# A nanobody against a stress responsive protein from Bacteroidota

Target, the stress responsive protein: MVKHVVMWRFKDEANGNTKSENIKKTIEILQSLKGKIETLSSLETGENFNPSEAAFDLVLITTHPDKEGLDAYQTHPDHKEAGAFIGSVVSERVVTDFEF

Starting nanobody, numbered sequentially along the chain: EVQLVESGGGLVQPGGSLRLSCTASGMTFGSNLLGWYRQAPGNQRELAATILKSGITIYADSVKGRFTISRDKNTVYLQMNSLKPEDTAVYYCHLEIFEYGKDSEQYWGQGTQVTVSS

Backbone model:
Amino acid sequence: MVKHVVMWRFKDEANGNTKSENIKKTIEILQSLKGKIETLSSLETGENFNPSEAAFDLVLITTHPDKEGLDAYQTHPDHKEAGAFIGSVVSERVVTDFEF
Amino acid sequence: EVQLVESGGGLVQPGGSLRLSCTASGMTFGSNLLGWYRQAPGNQRELAATILKSGITIYADSVKGRFTISRDKNTVYLQMNSLKPEDTAVYYCHLEIFEYGKDSEQYWGQGTQVTVSS
Repeated sequence: MVKHVVMWRFKDEANGNTKSENIKKTIEILQSLKGKIETLSSLETGENFNPSEAAFDLVLITTHPDKEGLDAYQTHPDHKEAGAFIGSVVSERVVTDFEF
Repeated sequence: EVQLVESGGGLVQPGGSLRLSCTASGMTFGSNLLGWYRQAPGNQRELAATILKSGITIYADSVKGRFTISRDKNTVYLQMNSLKPEDTAVYYCHLEIFEYGKDSEQYWGQGTQVTVSS
């Protein structure tokens, strides 16, 4: 099994929307991927509630059968569209991929 | 030039239904959201419903279960059922074009009035 963990910091405003609105749009788009991508075994999102200099705004946690399944998820057209939106509204992205 | 042509507003009694449509024309667009924002008197404009080219939908909590957005290429439809007085607003067609790592472009329609009253 492979776990994909992504965290973002969002721009204060983007696309004519506030940070909070863009976080909500991002969550809705990501959650909609459930059941649409065969190699997406699980998907969770979490919005940060505890501010600090080190804090990020939103976490995505996905699981996949293997590394090939992660690649298939990331290259899926629906994921690419989601990534295009997210990439237009975020200022930072960090990622950790690991086997478990 | 991008053009958004809206139709379908009007006056309806509570519990009634309306269907809005909007067609985006102009240059071919990359990844985009096409949908509806609404503005009631004295309020800020807020999202009602929008839809990606892929068919992924985003609804405001206040309209979930009552509004259904659908899309055929560059035409979007908003079916509004079980309308309430608080749905009274000017509804603006909205096109949001986005690309990874770039600021998005936005386009707004002229707006169509929806009035829900007894």

All structures here were modeled, so every effect on binding is a prediction rather than a measurement.

## The face opposite target residues 77 to 88

Round 1 paired p.Phe98Asn with p.Ser104Thr in the binder's CDR3. Phe98 had rested on target Ala84 and Phe85, and Ser104 had hydrogen-bonded to target Asn15. The variant scored far below the starting design, which stayed as the working design. No reliable pose emerged. Losing the aromatic ring was a plausible cause, but neither edit was tested alone.

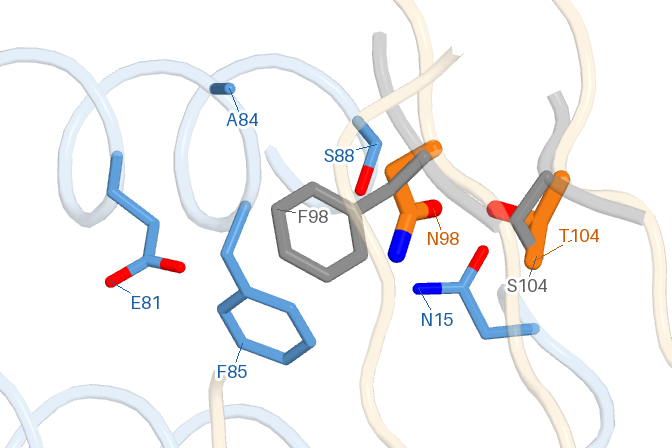
Edits p.Phe98Asn and p.Ser104Thr near target Asn15, Ala84 and Phe85, with old side chains gray, new ones orange and target residues blue. Here and below, any dashes link polar atoms that lie close in one sampled model; the text goes by what most predictions agree on, which may be fewer bonds.

Round 2 made p.Ser54Arg in CDR2, where serine had formed side-chain and backbone hydrogen bonds to target Glu81. It scored above the working design and replaced it. Arginine kept the backbone bond, lay against target Pro77 and Glu81, and formed a salt bridge with target Asp78. A long, positive side chain probably suited this acidic patch.

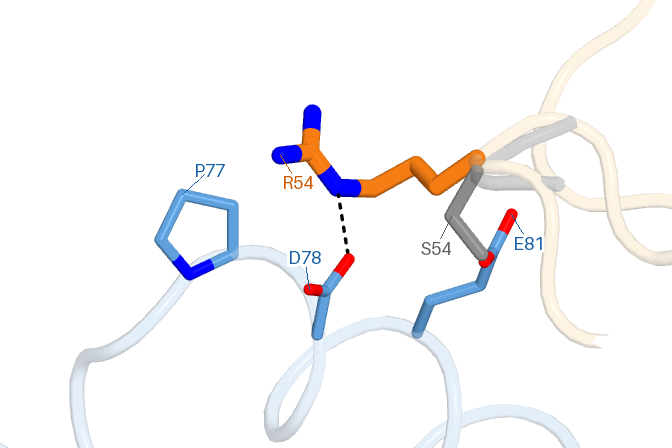
Edit p.Ser54Arg beside target Pro77, Asp78 and Glu81.

In round 3, p.Tyr100Phe removed the hydroxyl from a CDR3 ring that leaned on target Gly87. The score was about level, and tyrosine stayed. Phenylalanine made the same contact, suggesting that the hydroxyl added little.

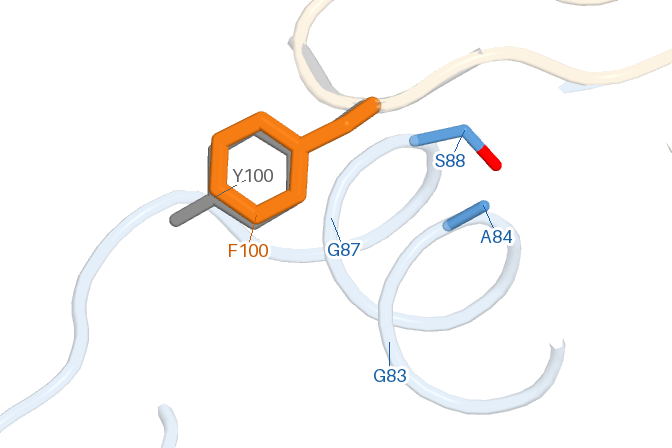
Edit p.Tyr100Phe near target Ala84, Gly87 and Ser88.

Round 4 combined p.Ser31Ala, at a CDR1 residue that only grazed target Glu81 and Ala84, with p.Phe98Asp, at the ring on target Ala84 and Phe85. The pair scored far below the working design and could not be placed with confidence. A carboxylate would be a poor partner for a nonpolar patch, though the alanine may also have mattered.

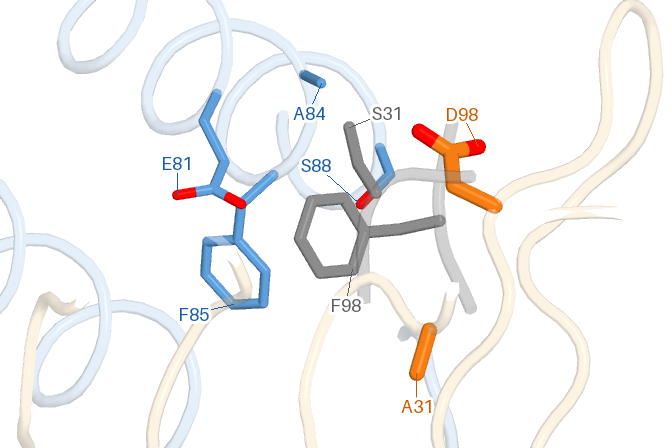
Edits p.Ser31Ala and p.Phe98Asp near target Glu81, Ala84 and Phe85.

Round 5 brought p.Phe98Ala together with p.Gly101Tyr. Phe98 had covered the same patch, and Gly101 had shared a backbone hydrogen bond with target Gly87. This variant landed far below the working design, without a dependable pose. Alanine may have left a gap, or tyrosine may have distorted the loop.

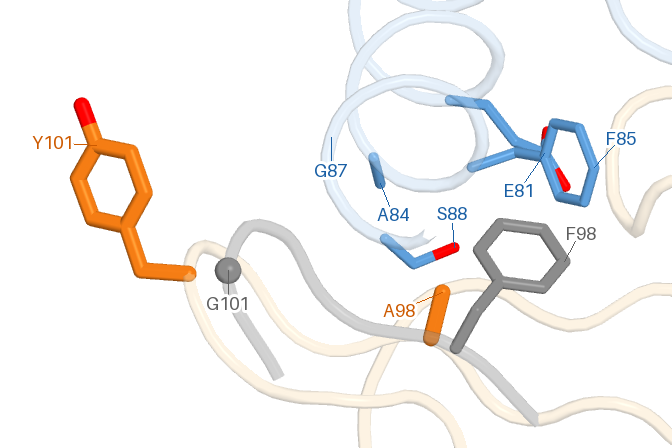
Edits p.Phe98Ala and p.Gly101Tyr near target Ala84, Phe85 and Gly87.

The edit in round 6 was p.Glu99Tyr, at a CDR3 residue that merely brushed target Ala84 and Ser88. It scored far below the working design, and its placement was uncertain. Such faint contacts did not explain the loss.

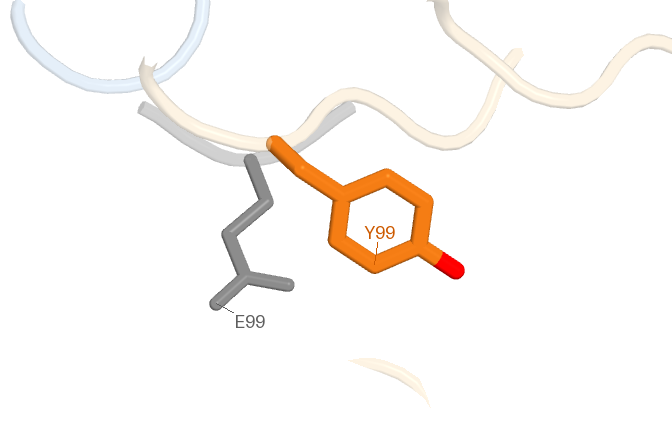
Edit p.Glu99Tyr, with no target residue near enough to draw.

## Around target Lys25

Round 7 tested p.Glu96Gln in CDR3. The glutamate had formed a salt bridge with target Lys25 and a hydrogen bond with target Asn15. Glutamine scored below the working design and was dropped. It still touched Asn15 but made neither bond. Since the two side chains are similar in size, the negative charge was probably what counted.

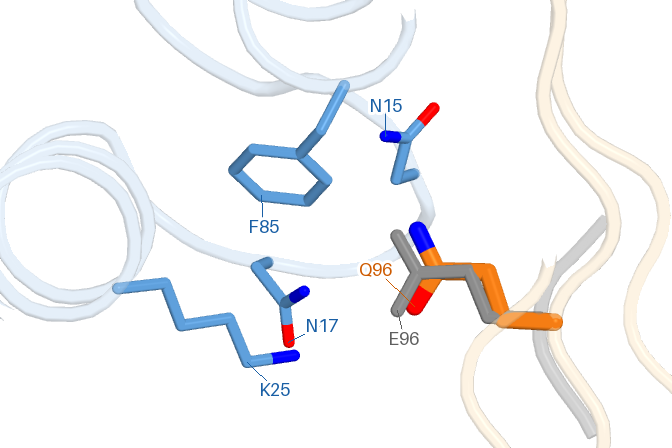
Edit p.Glu96Gln among target Asn15, Asn17, Lys25 and Phe85.

In round 8, p.Ile58Tyr changed a CDR2 residue that nestled against target Lys25, Glu28 and Ile29. The score fell far below that of the working design. With no trustworthy pose, one could only infer that the ring was too large for a site fitted by isoleucine.

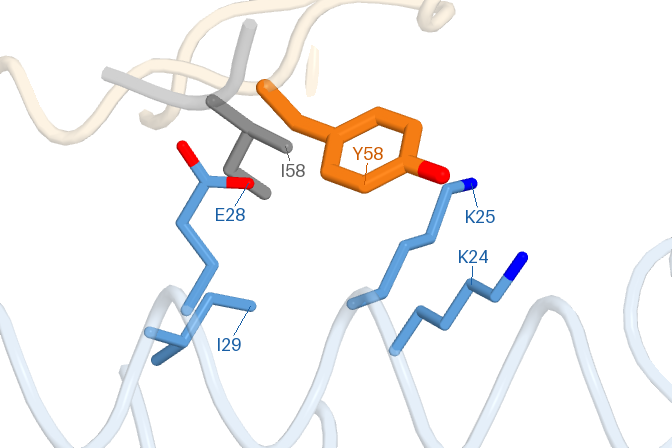
Edit p.Ile58Tyr opposite target Lys25, Glu28 and Ile29.

Round 9 introduced p.Leu33Met in CDR1, where leucine had touched target Phe85. Scoring above the working design, it was carried forward along with Arg54. Methionine kept that contact and also reached target Lys25, while binder Phe98 gained contact with target Glu81. The flexible, unbranched side chain probably filled the space between the target helices better.

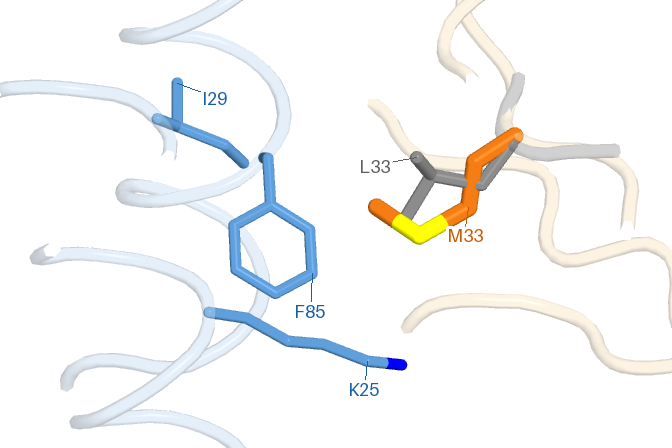
Edit p.Leu33Met among target Lys25, Ile29 and Phe85.

## CDR3 and CDR2, from target Asn15 to Gly87

Round 10 made p.Ser104Gly. In the working design, Ser104 had bonded to target Asn15 only through its backbone. The variant scored far below that design and yielded no convincing pose. Glycine can make the same bond, so the contacts offered no explanation.

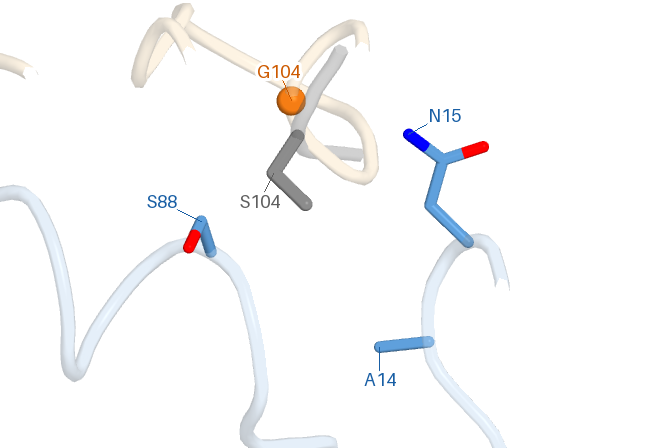
Edit p.Ser104Gly near target Ala14, Asn15 and Ser88.

Round 11 coupled p.Ser104Gly, at that backbone link to target Asn15, with p.Arg54Ser. Arg54 had lain along target Pro77, Asp78 and Glu81, pairing its charge with Asp78. The combination scored above the working design and took its place, now carrying Met33, Gly104 and the original Ser54.

Ser54 regained its side-chain bond to target Glu81, and Gly104 kept the backbone bond to target Asn15. Binder Asp103 traded a salt bridge with target Lys11 for a hydrogen bond to the Asn15 backbone, and binder Gln106 gained contact with target Gly16. Glycine may have let CDR3 settle against this loop. Yet it had scored far lower alongside Arg54, so its effect seemed to depend on position 54, for reasons the contacts left unclear.

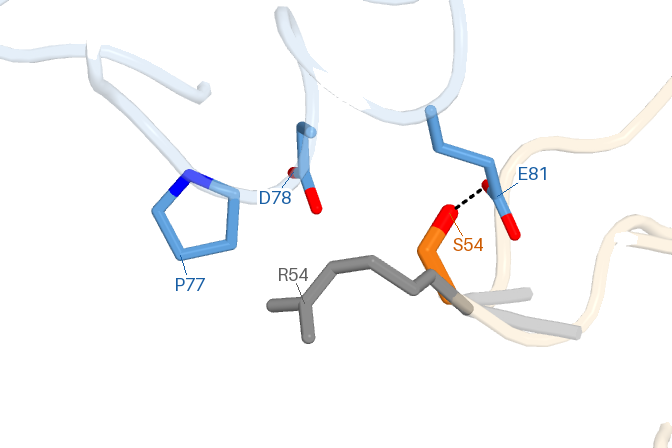
Edit p.Arg54Ser beside target Pro77, Asp78 and Glu81.

Round 12 tested p.Phe98Arg alone, replacing the ring that now touched target Glu81, Ala84 and Phe85. It scored far below the working design, with no reliable pose. Like the earlier variants carrying asparagine, aspartate or alanine here, it pointed to a need for a large nonpolar side chain.

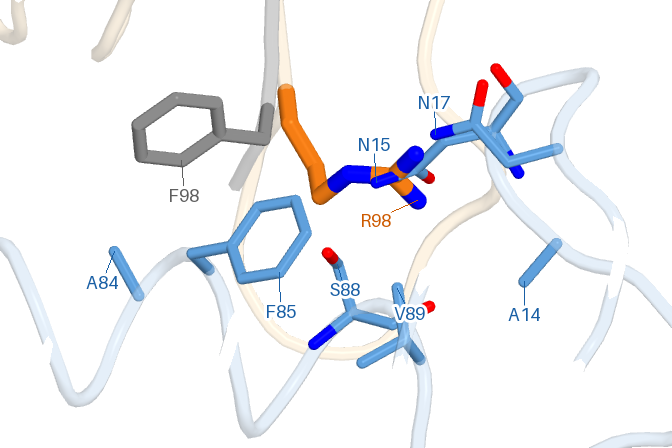
Edit p.Phe98Arg superposed near target Asn15, Ala84, Phe85 and Ser88.

Round 13 joined p.Thr57His, at a CDR2 position without lasting target contact, to p.Gly101Leu, at the backbone link to target Gly87. Together they scored far below the working design, and the pose was uncertain. The loop may need glycine's conformational freedom at 101, but both replacements there came with a second edit.

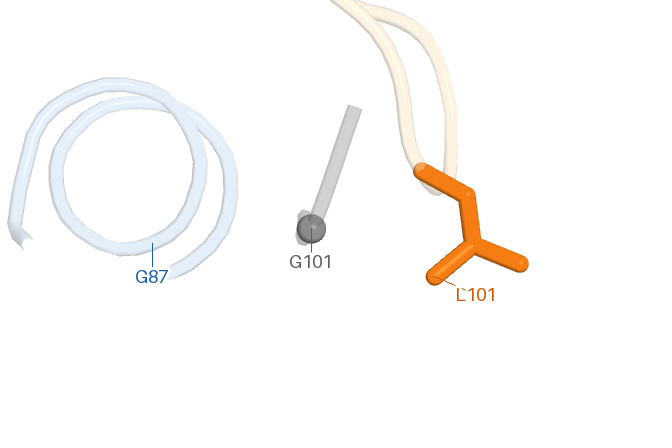
Edit p.Gly101Leu superposed near target Gly87.

In round 14, p.Asp103Leu replaced the CDR3 residue that hydrogen-bonded to the backbone of target Asn15. The result scored below the working design. Leucine only skimmed Asn15, and its lack of a polar group probably accounted for the drop.

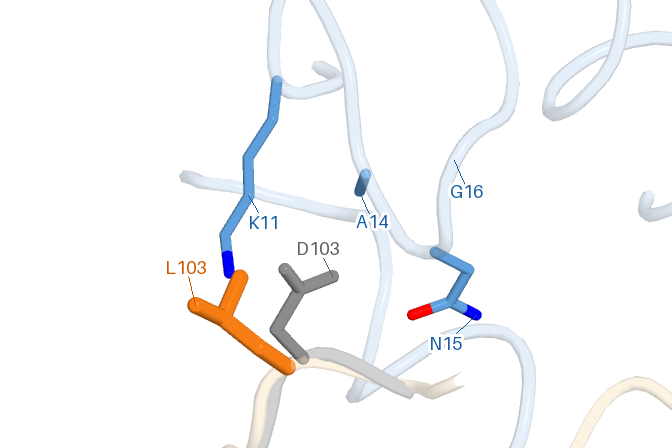
Edit p.Asp103Leu near target Lys11, Asn15 and Gly16.

## The flanks of the interface

Round 15 tried p.Ser31His, at the CDR1 serine lying lightly against target Glu81 and Ala84. It scored far below the working design. Histidine touched target Pro77, Asp78 and Glu81 and hydrogen-bonded to Asp78, but the binder sat in a different pose. The larger ring may not have fitted the earlier arrangement.

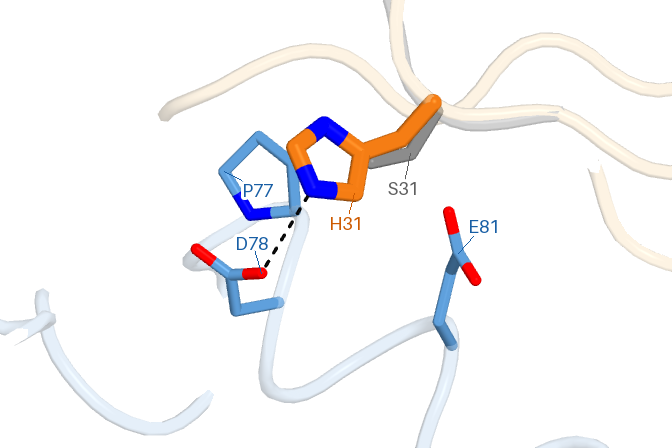
Edit p.Ser31His beside target Pro77, Asp78 and Glu81.

In round 16, p.Gln106Asn shortened a CDR3 side chain by one carbon. Glutamine had touched target Asn15 and Gly16 and hydrogen-bonded to the Asn15 backbone and to target Asn17. The score came in far below that of the working design. Asparagine made no persistent target contact, and binder Asp103 lost its bond to Asn15 too. The shorter amide apparently could not reach the loop.

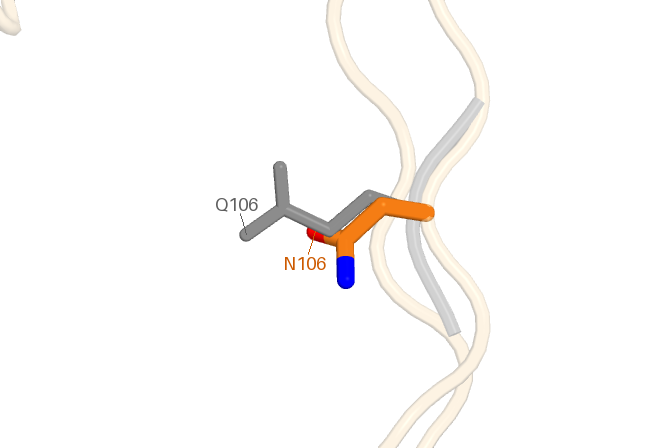
Edit p.Gln106Asn, with no target residue near enough to draw.

Round 17 made p.Ile56Arg in CDR2, where isoleucine had rested on target Ile29. The variant scored far below the working design and could not be positioned reliably. A long, charged side chain was probably ill suited to this hydrophobic contact.

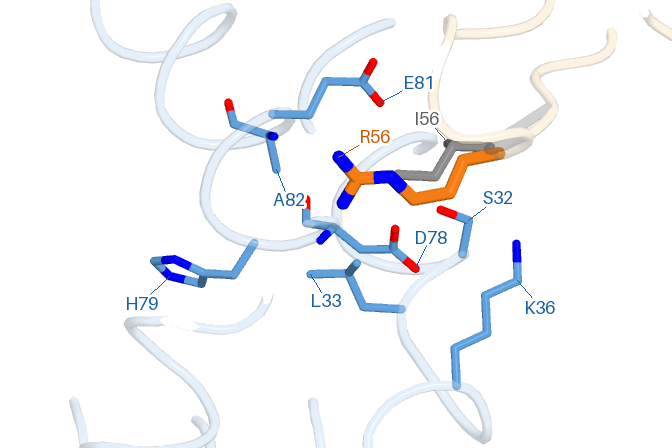
Edit p.Ile56Arg superposed near target Ser32, Leu33, Lys36 and Asp78.

Round 18 tested p.Lys53Ser, at a CDR2 residue whose backbone bonded to target Glu81. Serine scored far below the working design. Its side chain bonded to Glu81, but the backbone bond was gone and the pose had changed. Lysine's charge may have helped orient CDR2 toward this acidic surface.

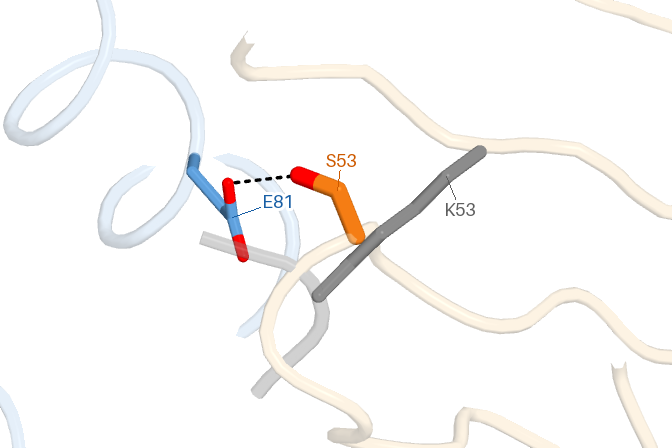
Edit p.Lys53Ser beside target Glu81.

Round 19 made p.Tyr59His, at a CDR2 residue with no consistent target contact. It scored far below the working design. The binder took another pose, with the His59 backbone bonded to target Asn15. Tyrosine may have supported the binder's own structure, but its contacts gave no answer.

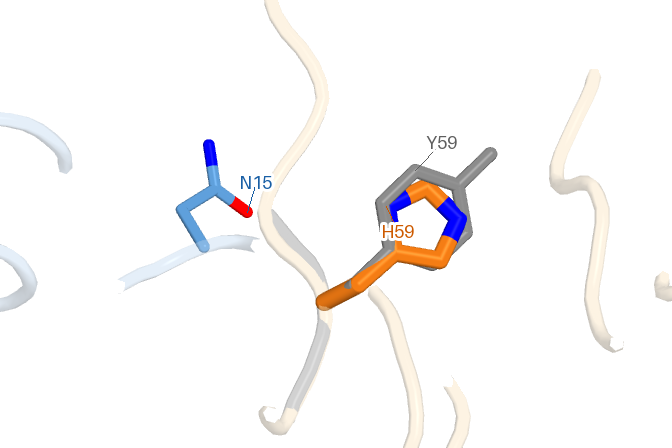
Edit p.Tyr59His near target Asn15.

## The interface as a whole

The best design was that of round 11, which differed from the start by p.Leu33Met and p.Ser104Gly. It scored far above the starting design, with a confidently predicted interface.

Its sequence: EVQLVESGGGLVQPGGSLRLSCTASGMTFGSNMLGWYRQAPGNQRELAATILKSGITIYADSVKGRFTISRDKNTVYLQMNSLKPEDTAVYYCHLEIFEYGKDGEQYWGQGTQVTVSS

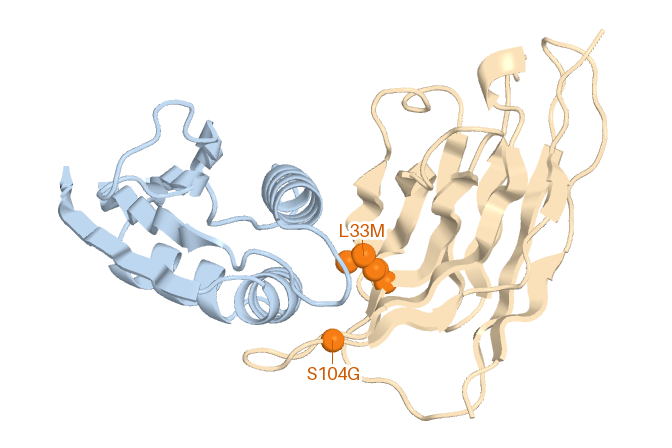
The final complex, with the target pale blue, the binder pale orange and the side chains that differ from the start as orange spheres.

The predictions favored well-fitted nonpolar side chains against the target helices: binder Phe98 on Ala84 and Phe85, Met33 between Lys25 and Phe85, and Ile56 and Ile58 on Ile29. Either tyrosine or phenylalanine served at binder position 100, over target Gly87.

Around that core, they favored polar groups of the right charge and reach. Binder Glu96 paired with target Lys25, while binder Asp103 and the full-length Gln106 bonded to the target's Asn15 loop. Backbone bonds ran from binder Lys53 and Ser54 to target Glu81, and from binder Gly101 to target Gly87. Arginine at binder position 54 helped alongside Ser104, whereas Gly104 was favored only with Ser54. Binder Tyr37, Leu52 and Lys64 also contacted the target but were never edited.

The predictions argued against removing the binder's ring at 98, neutralizing 96, shortening 106, making 103 nonpolar, or placing bulky side chains at 31, 56 and 58. They also favored keeping binder Lys53, Tyr59 and Glu99, whose side chains did little visible work at the interface yet whose replacement scored far lower.